A nanobody against an anti-sigma factor antagonist from Actinoplanes

The target was an anti-sigma factor antagonist from the bacterium Actinoplanes, and the sequence shown may be only one domain of it. Proteins of this family generally bind anti-sigma factors and so help to free sigma factors for transcription.

Target sequence: MSEQYLSVSVEQVAPAVTVLTPIGEIDRDSSPALAEAAEPPLDADGCRLIVDLSGVTFCDSAGINLLFRLHRRVAARGGAVSVAGARGIVLQALTVINMSRMLSMHPTLDEAVREATA

The site had three parts. One was an edge of strand running from Leu6 to Gln12. Beside it lay a helical face that included Ser30, Ala33, Glu36, Ala37, Glu39, Pro40 and Asp43. Loop residues Gln4, Tyr5 and Asp29 completed it. The surface therefore offered exposed backbone, a few small greasy patches and several acidic side chains.

The binder was a nanobody, a single antibody domain that reaches its target through three loops, CDR1, CDR2 and CDR3. Residues were numbered sequentially along the chain.

Starting binder sequence: DVQLVESGGGLVNPGGSLRLSCAASGRTSSILIMGWFRQAPGKEREFVVAIFWSGSTIDAVSLEGRFTISRDNAKNTVYLQINSLRPEDTAVYYCASSQEYAYGGPPRPEHVNYWGQGTLVTVSS

In the starting model, CDR1 met the end of the strand near Gln12, CDR2 lay against the helix, and CDR3 ran along the strand, pairing backbone to backbone with Leu6, Val8 and Val10. The structures and the binding outcomes described here were all computed; plausible as they may be, none was measured. Each design was compared with the parent, meaning the best design so far.

1. The first swap was Ser30 to Leu, in CDR1. In the parent, the Ser30 side chain hydrogen-bonded to the backbone of the target's Gln12. On the matter of Ser30 to Leu, predicted binding suffered badly, and the parent stayed as it was. The model gave no trustworthy placement for the new side chain. A likely reason is that leucine, being purely greasy, could not replace serine's hydrogen bond.

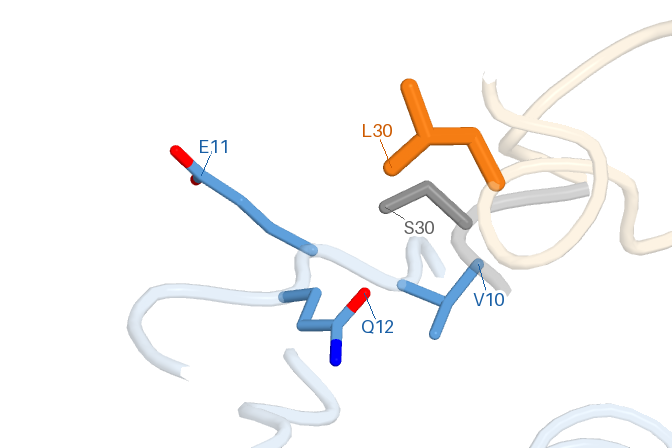
Ser30 to Leu in close-up, with the old side chain in gray, the new one in orange, and the target's Val10, Glu11 and Gln12 in blue. The close-ups each come from a single predicted structure, whose polar contacts are dashed; only those that persist from model to model count as bonds in the text.

2. Next came Trp53 to Ile, in CDR2. Trp53 lay across the target's helix, packing against Glu39, Pro40 and Asp43. The sequence containing Trp53 to Ile was predicted to bind the target far more loosely, so the parent was kept. Again the new contacts could not be placed with confidence. Isoleucine is smaller and has no aromatic ring, so it probably covered less of this surface.

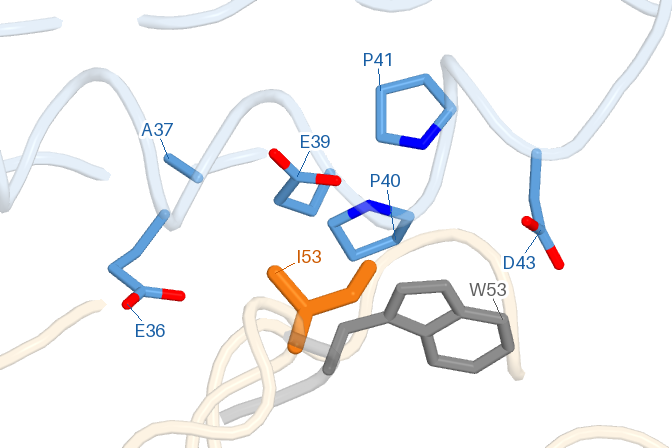
Trp53 to Ile, laid onto the earlier design's pose, with the target's Glu36, Ala37, Glu39, Pro40, Pro41 and Asp43.

3. The third design carried Ser54 to Pro, one position along in CDR2. Ser54 hydrogen-bonded to Glu36 on the target's helix. According to the prediction, the Ser54 to Pro variant bound the target far worse than the parent, which was retained. No dependable pose came with it. Proline's side chain cannot form a hydrogen bond, which may account for at least part of the loss.

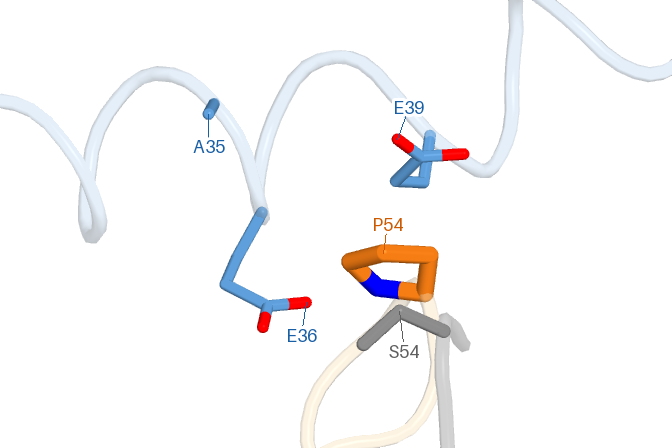
Ser54 to Pro, laid onto the earlier design's pose, with the target's Ala35, Glu36 and Glu39.

4. Attention moved to CDR3 with Glu100 to Ile. Glu100 packed against the target's Ser9, on the strand, and had no charged partner among its modelled contacts. On the matter of Glu100 to Ile, predicted binding improved, and Ile100 was carried into the new parent. The listed contact did not change: Ile100 also packed on Ser9. The gain may reflect the removal of an unpaired charge from the interface, though the contacts alone did not show this.

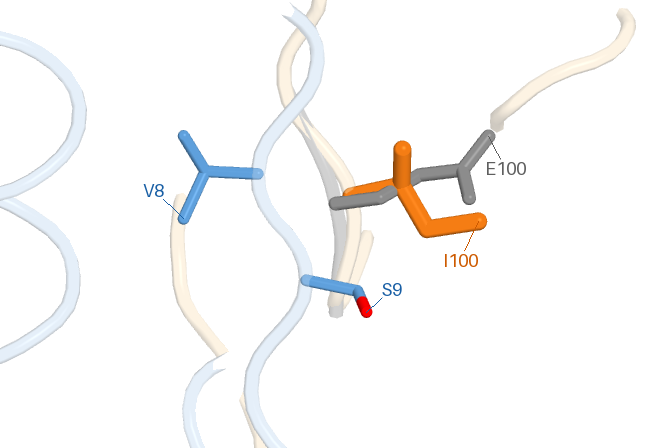
Glu100 to Ile in close-up, with the target's Val8 and Ser9.

5. With Ile100 in place, the next swap was Ser54 to Lys. Ser54 still hydrogen-bonded to the target's Glu36, and Glu39 was close by. The sequence containing Ser54 to Lys was predicted to bind the target far more loosely, and the parent was unchanged. The lysine could not be placed reliably. Its positive charge might have been expected to suit two glutamates, so its much greater length was perhaps the problem.

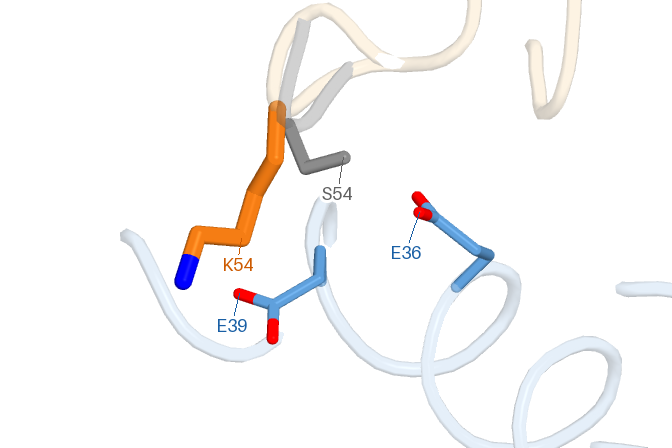
Ser54 to Lys in close-up, with the target's Glu36 and Glu39.

6. The sixth design tested Gln99 to Asn, in CDR3. Gln99 met the target's Val10 twice, once through a backbone-to-backbone hydrogen bond and once through its side chain, which bonded to Val10's backbone. According to the prediction, the Gln99 to Asn variant bound the target better than the parent, and Asn99 joined Ile100 in the new parent. Both bonds to Val10 remained, and the binder's Ser29 now also packed against Gln12. Asparagine keeps the amide group on a shorter side chain, which may have suited the spot, but the contacts explained the gain only in part.

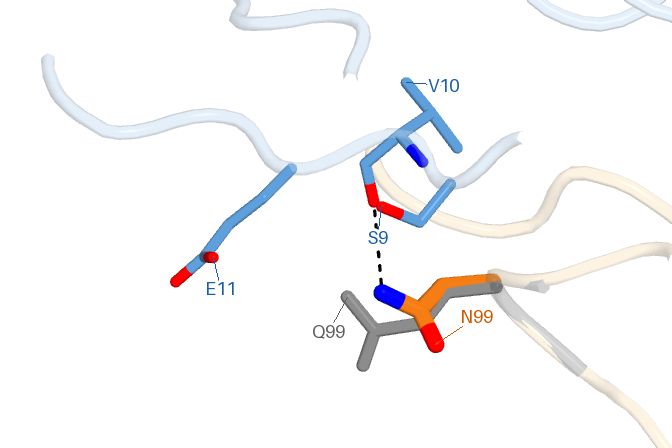
Gln99 to Asn in close-up, with the target's Ser9, Val10 and Glu11.

7. Trp53 was then revisited, this time as Trp53 to Arg. The tryptophan still packed on the target's Glu39, Pro40 and Asp43. On the matter of Trp53 to Arg, predicted binding suffered severely, and the tryptophan stayed. Arg53 did no more than graze Pro40, while Ser29 lost its packing on Gln12 and Tyr103 its packing on Leu6. Despite the acidic residues nearby, no salt bridge was modelled, so charge apparently did not make up for the lost aromatic surface.

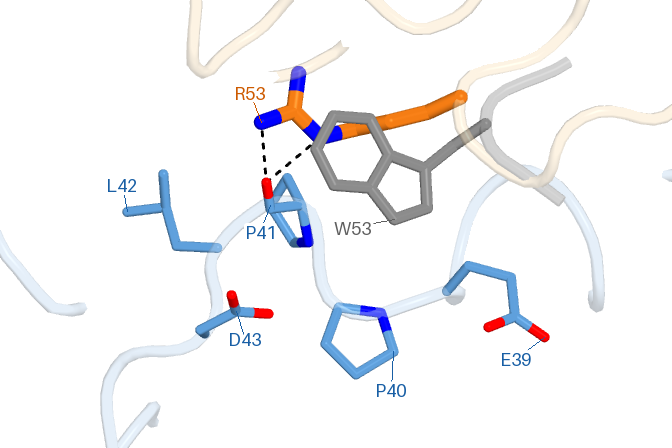
Trp53 to Arg in close-up, with the target's Glu39, Pro40, Pro41, Leu42 and Asp43.

8. The eighth swap was Gly105 to Arg, late in CDR3. Gly105 had only a marginal contact with the target's Gln4. The sequence containing Gly105 to Arg was predicted to bind the target more loosely, and the glycine was kept. The arginine side chain did gain a hydrogen bond to the backbone of Glu3. Against that, Ser29 lost its packing on Gln12 and Arg108 its hydrogen bond to Gln4. Such a bulky side chain may have disturbed its surroundings more than its one new bond repaid.

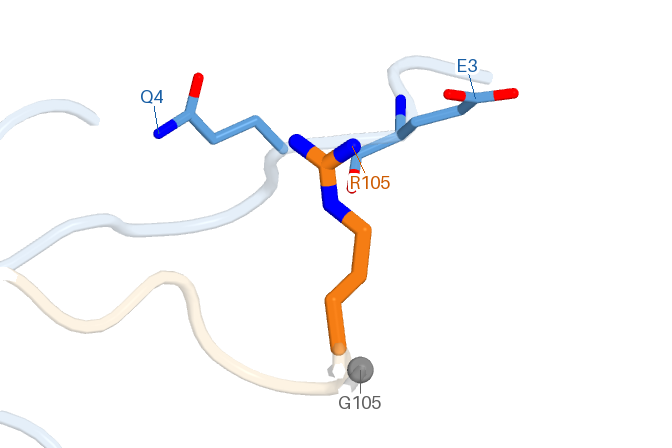
Gly105 to Arg in close-up, with the target's Glu3 and Gln4.

9. Tyr101 to Phe followed, in the middle of CDR3. Tyr101 paired backbone to backbone with the target's Val8, and its side chain packed on Ala33. According to the prediction, the Tyr101 to Phe variant bound the target far worse than the parent, so the tyrosine stayed. Yet Phe101 kept both contacts. Ala102 gained packing on Ser7, Tyr103 gained a backbone-to-backbone hydrogen bond with Tyr5, and Ser29 lost its packing on Gln12. The swap removed only a hydroxyl group, and the contacts did not explain so large a drop.

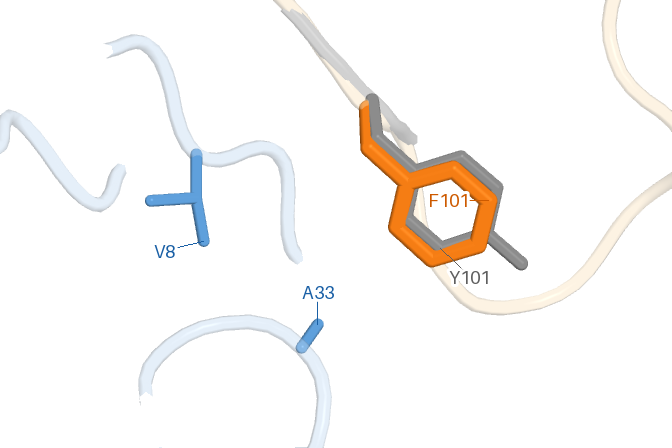
Tyr101 to Phe in close-up, with the target's Val8 and Ala33.

10. The tenth design returned to position 99 with Asn99 to Val. Asn99 held the target's Val10 through one backbone-to-backbone hydrogen bond and one from its side chain to Val10's backbone. On the matter of Asn99 to Val, predicted binding suffered heavily, and the asparagine was retained. The valine had no dependable placement. Its side chain cannot hydrogen-bond, whereas those of glutamine and asparagine can, and that is the likeliest difference.

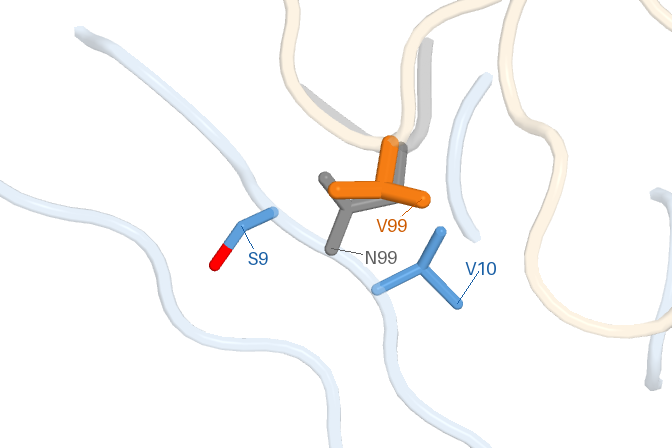
Asn99 to Val in close-up, with the target's Ser9 and Val10.

11. In CDR1, the swap was Ser29 to His. Ser29 both hydrogen-bonded to and packed against the target's Gln12. The sequence containing Ser29 to His was predicted to bind the target with essentially unchanged tightness, and the serine stayed in the parent. His29 kept both contacts with Gln12. Histidine is larger but still polar, which probably let it fill the same role.

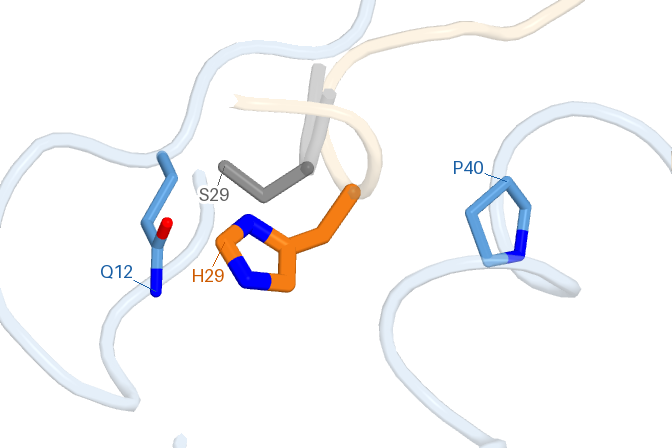
Ser29 to His in close-up, with the target's Gln12 and Pro40.

12. The same position was tested again as Ser29 to Lys, replacing the serine that bonded to and packed on Gln12. According to the prediction, the Ser29 to Lys variant bound the target about as well as the parent, which was left alone. Lys29 still packed on Gln12 but lost the hydrogen bond. Elsewhere, the binder's Arg27 gained a salt bridge with the target's Glu11, and Arg108 lost its hydrogen bond to Gln4. These gains and losses may roughly have cancelled.

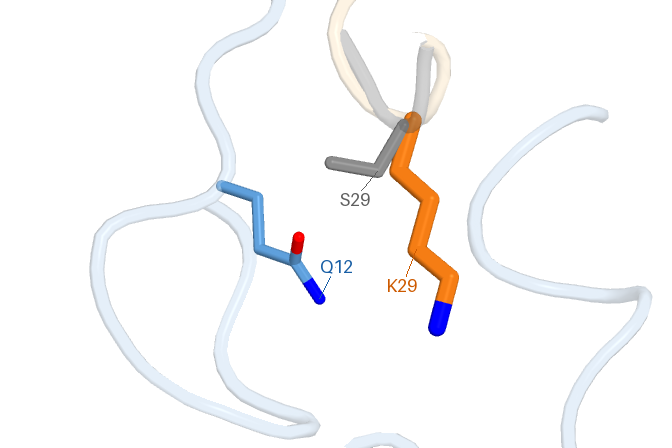
Ser29 to Lys in close-up, with the target's Gln12.

13. Back in CDR2, the design carried Ser56 to Tyr. Ser56 hydrogen-bonded to the target's Glu36, the same glutamate that Ser54 engaged. On the matter of Ser56 to Tyr, predicted binding suffered greatly, and the serine was kept. Tyr56 made only slight contact with Glu36. Tyrosine also has a hydroxyl group, so its bulk, more than its polarity, was the likely obstacle.

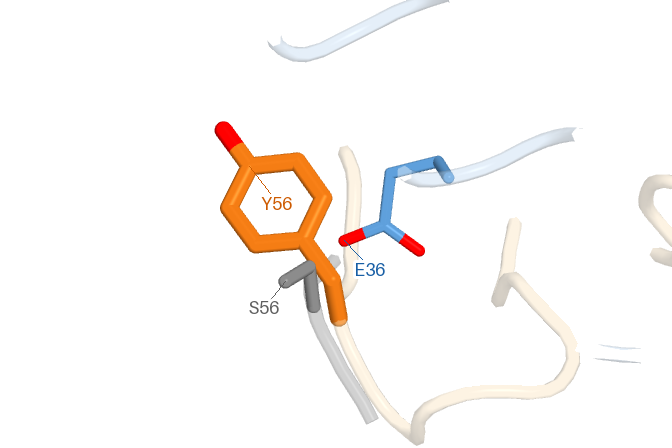
Ser56 to Tyr in close-up, with the target's Glu36.

14. The fourteenth swap was Tyr103 to Trp, in CDR3. Tyr103 packed on the target's Tyr5, Leu6, Asp29 and Ser30, paired backbone to backbone with Leu6, and used its side chain to hydrogen-bond to the backbone of Asp29. The sequence containing Tyr103 to Trp was predicted to bind the target with much the same tightness, so the tyrosine remained. Trp103 kept the packing and the Leu6 pairing and added Ala33, but the bond to Asp29 was gone, as was Arg108's bond to Gln4. Wider aromatic contact may have offset the lost hydrogen bonds.

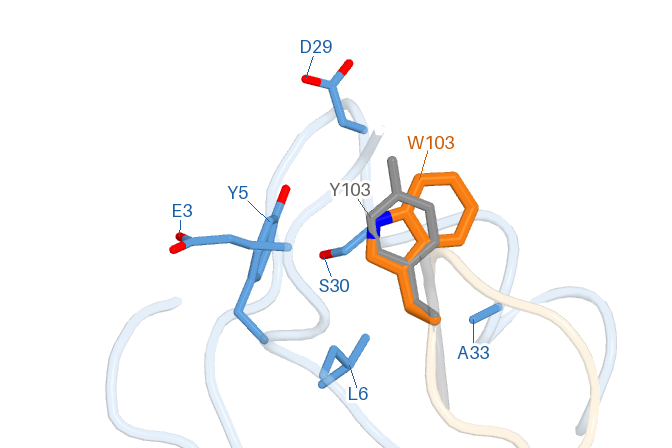
Tyr103 to Trp in close-up, with the target's Glu3, Tyr5, Leu6, Asp29, Ser30 and Ala33.

15. Ser54 to Pro came round again, now on a parent carrying Asn99 and Ile100. Ser54 still hydrogen-bonded to the target's Glu36. According to the prediction, the Ser54 to Pro variant bound the target far worse than the parent, and the serine stayed. As before, no pose could be relied on. The missing side-chain hydrogen bond remained a reasonable partial explanation, and the two CDR3 swaps had not made proline acceptable.

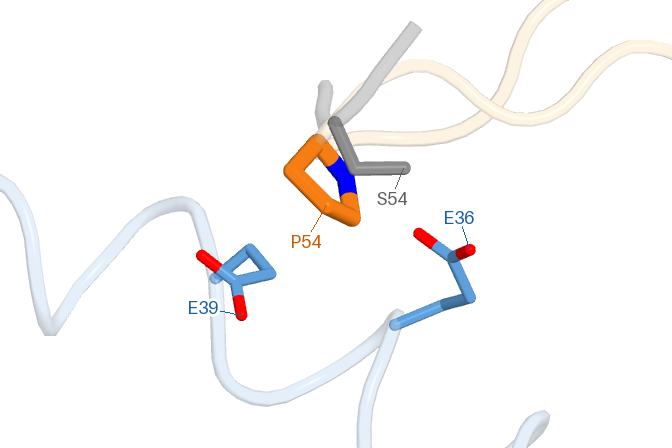
Ser54 to Pro, laid onto the earlier design's pose, with the target's Glu36 and Glu39.

16. Position 30 was reopened with Ser30 to Asp. Ser30's side chain hydrogen-bonded to the backbone of the target's Gln12. On the matter of Ser30 to Asp, predicted binding suffered, and the parent kept its serine. Asp30 preserved that bond and also packed on Glu11, while Arg108 lost its bond to Gln4. Placing one negative charge against another is a plausible reason for the loss.

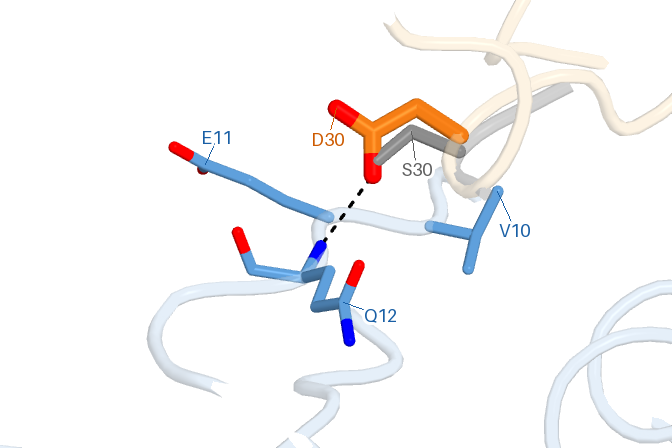
Ser30 to Asp in close-up, with the target's Val10, Glu11 and Gln12.

17. The next design held Phe52 to Asn, in CDR2. Phe52 packed against the target's Glu36. The sequence containing Phe52 to Asn was predicted to bind the target far more loosely, and the phenylalanine stayed. The asparagine could not be positioned with confidence. It is smaller than phenylalanine and not aromatic, so the packing was probably lost.

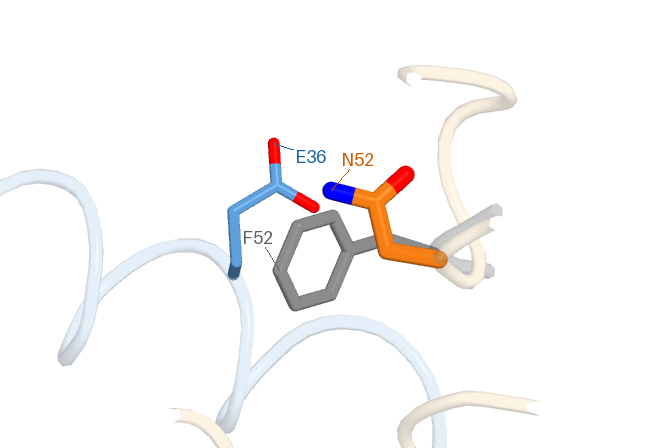
Phe52 to Asn in close-up, with the target's Glu36.

18. Last came Ser54 to Ala, at the serine that hydrogen-bonded to the target's Glu36. According to the prediction, the Ser54 to Ala variant bound the target worse than the parent, which therefore stood. Ala54 packed on Glu39 instead, without the bond to Glu36. Alanine is close to serine in size but lacks the hydroxyl group, so the lost hydrogen bond was the probable cause.

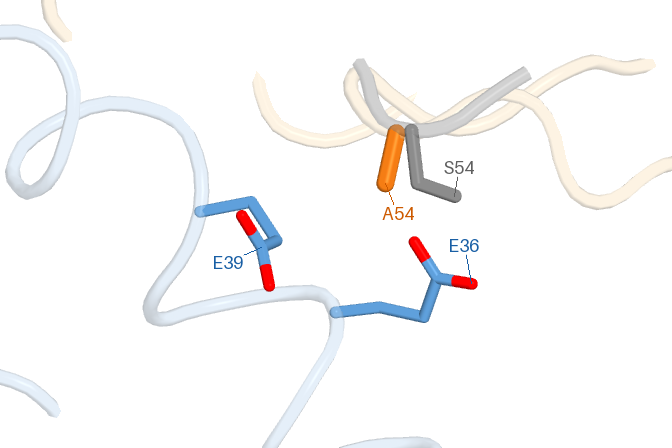
Ser54 to Ala in close-up, with the target's Glu36 and Glu39.

The best design overall was thus the starting nanobody with two swaps, Gln99 to Asn and Glu100 to Ile. It was predicted to bind far better than the start, and confidence in its modelled interface was moderate.

Final binder sequence: DVQLVESGGGLVNPGGSLRLSCAASGRTSSILIMGWFRQAPGKEREFVVAIFWSGSTIDAVSLEGRFTISRDNAKNTVYLQINSLRPEDTAVYYCASSNIYAYGGPPRPEHVNYWGQGTLVTVSS

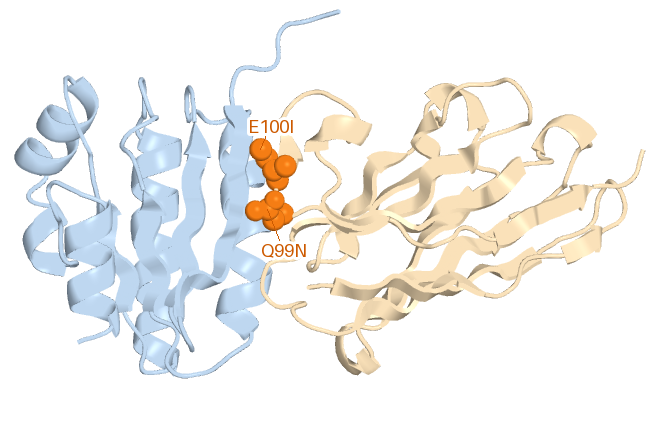
The whole final complex, with the target in pale blue, the binder in pale orange, and the side chains that differ from the start as orange spheres.

What did this target want from a binder? Along the strand, the predictions favored a CDR3 that paired with its backbone. At position 99 they favored a side chain that could also hydrogen-bond to Val10's backbone: asparagine ranked above glutamine, and valine fell far behind. At position 100, isoleucine was preferred to glutamate, on the strength of a single comparison. Tyr101 was worth keeping, although the contacts did not say why its hydroxyl group mattered. Position 103 accepted either tyrosine or tryptophan, both broad and aromatic.

Against the helix, the predictions favored aromatic residues at 52 and 53, where the smaller or non-aromatic replacements tried all fared far worse. Beside them, Ser54 and Ser56 served Glu36 best as small residues able to hydrogen-bond. Proline, lysine and alanine all lost ground at 54, as did tyrosine at 56.

Near Gln12, position 30 favored serine over both greasy leucine and acidic aspartate, while position 29 tolerated serine, histidine or lysine. The predictions advised against a bulky arginine at Gly105, and against counting on positive charge alone to win over the acidic helix: lysine at 54 and arginine at 53 both fell far short there.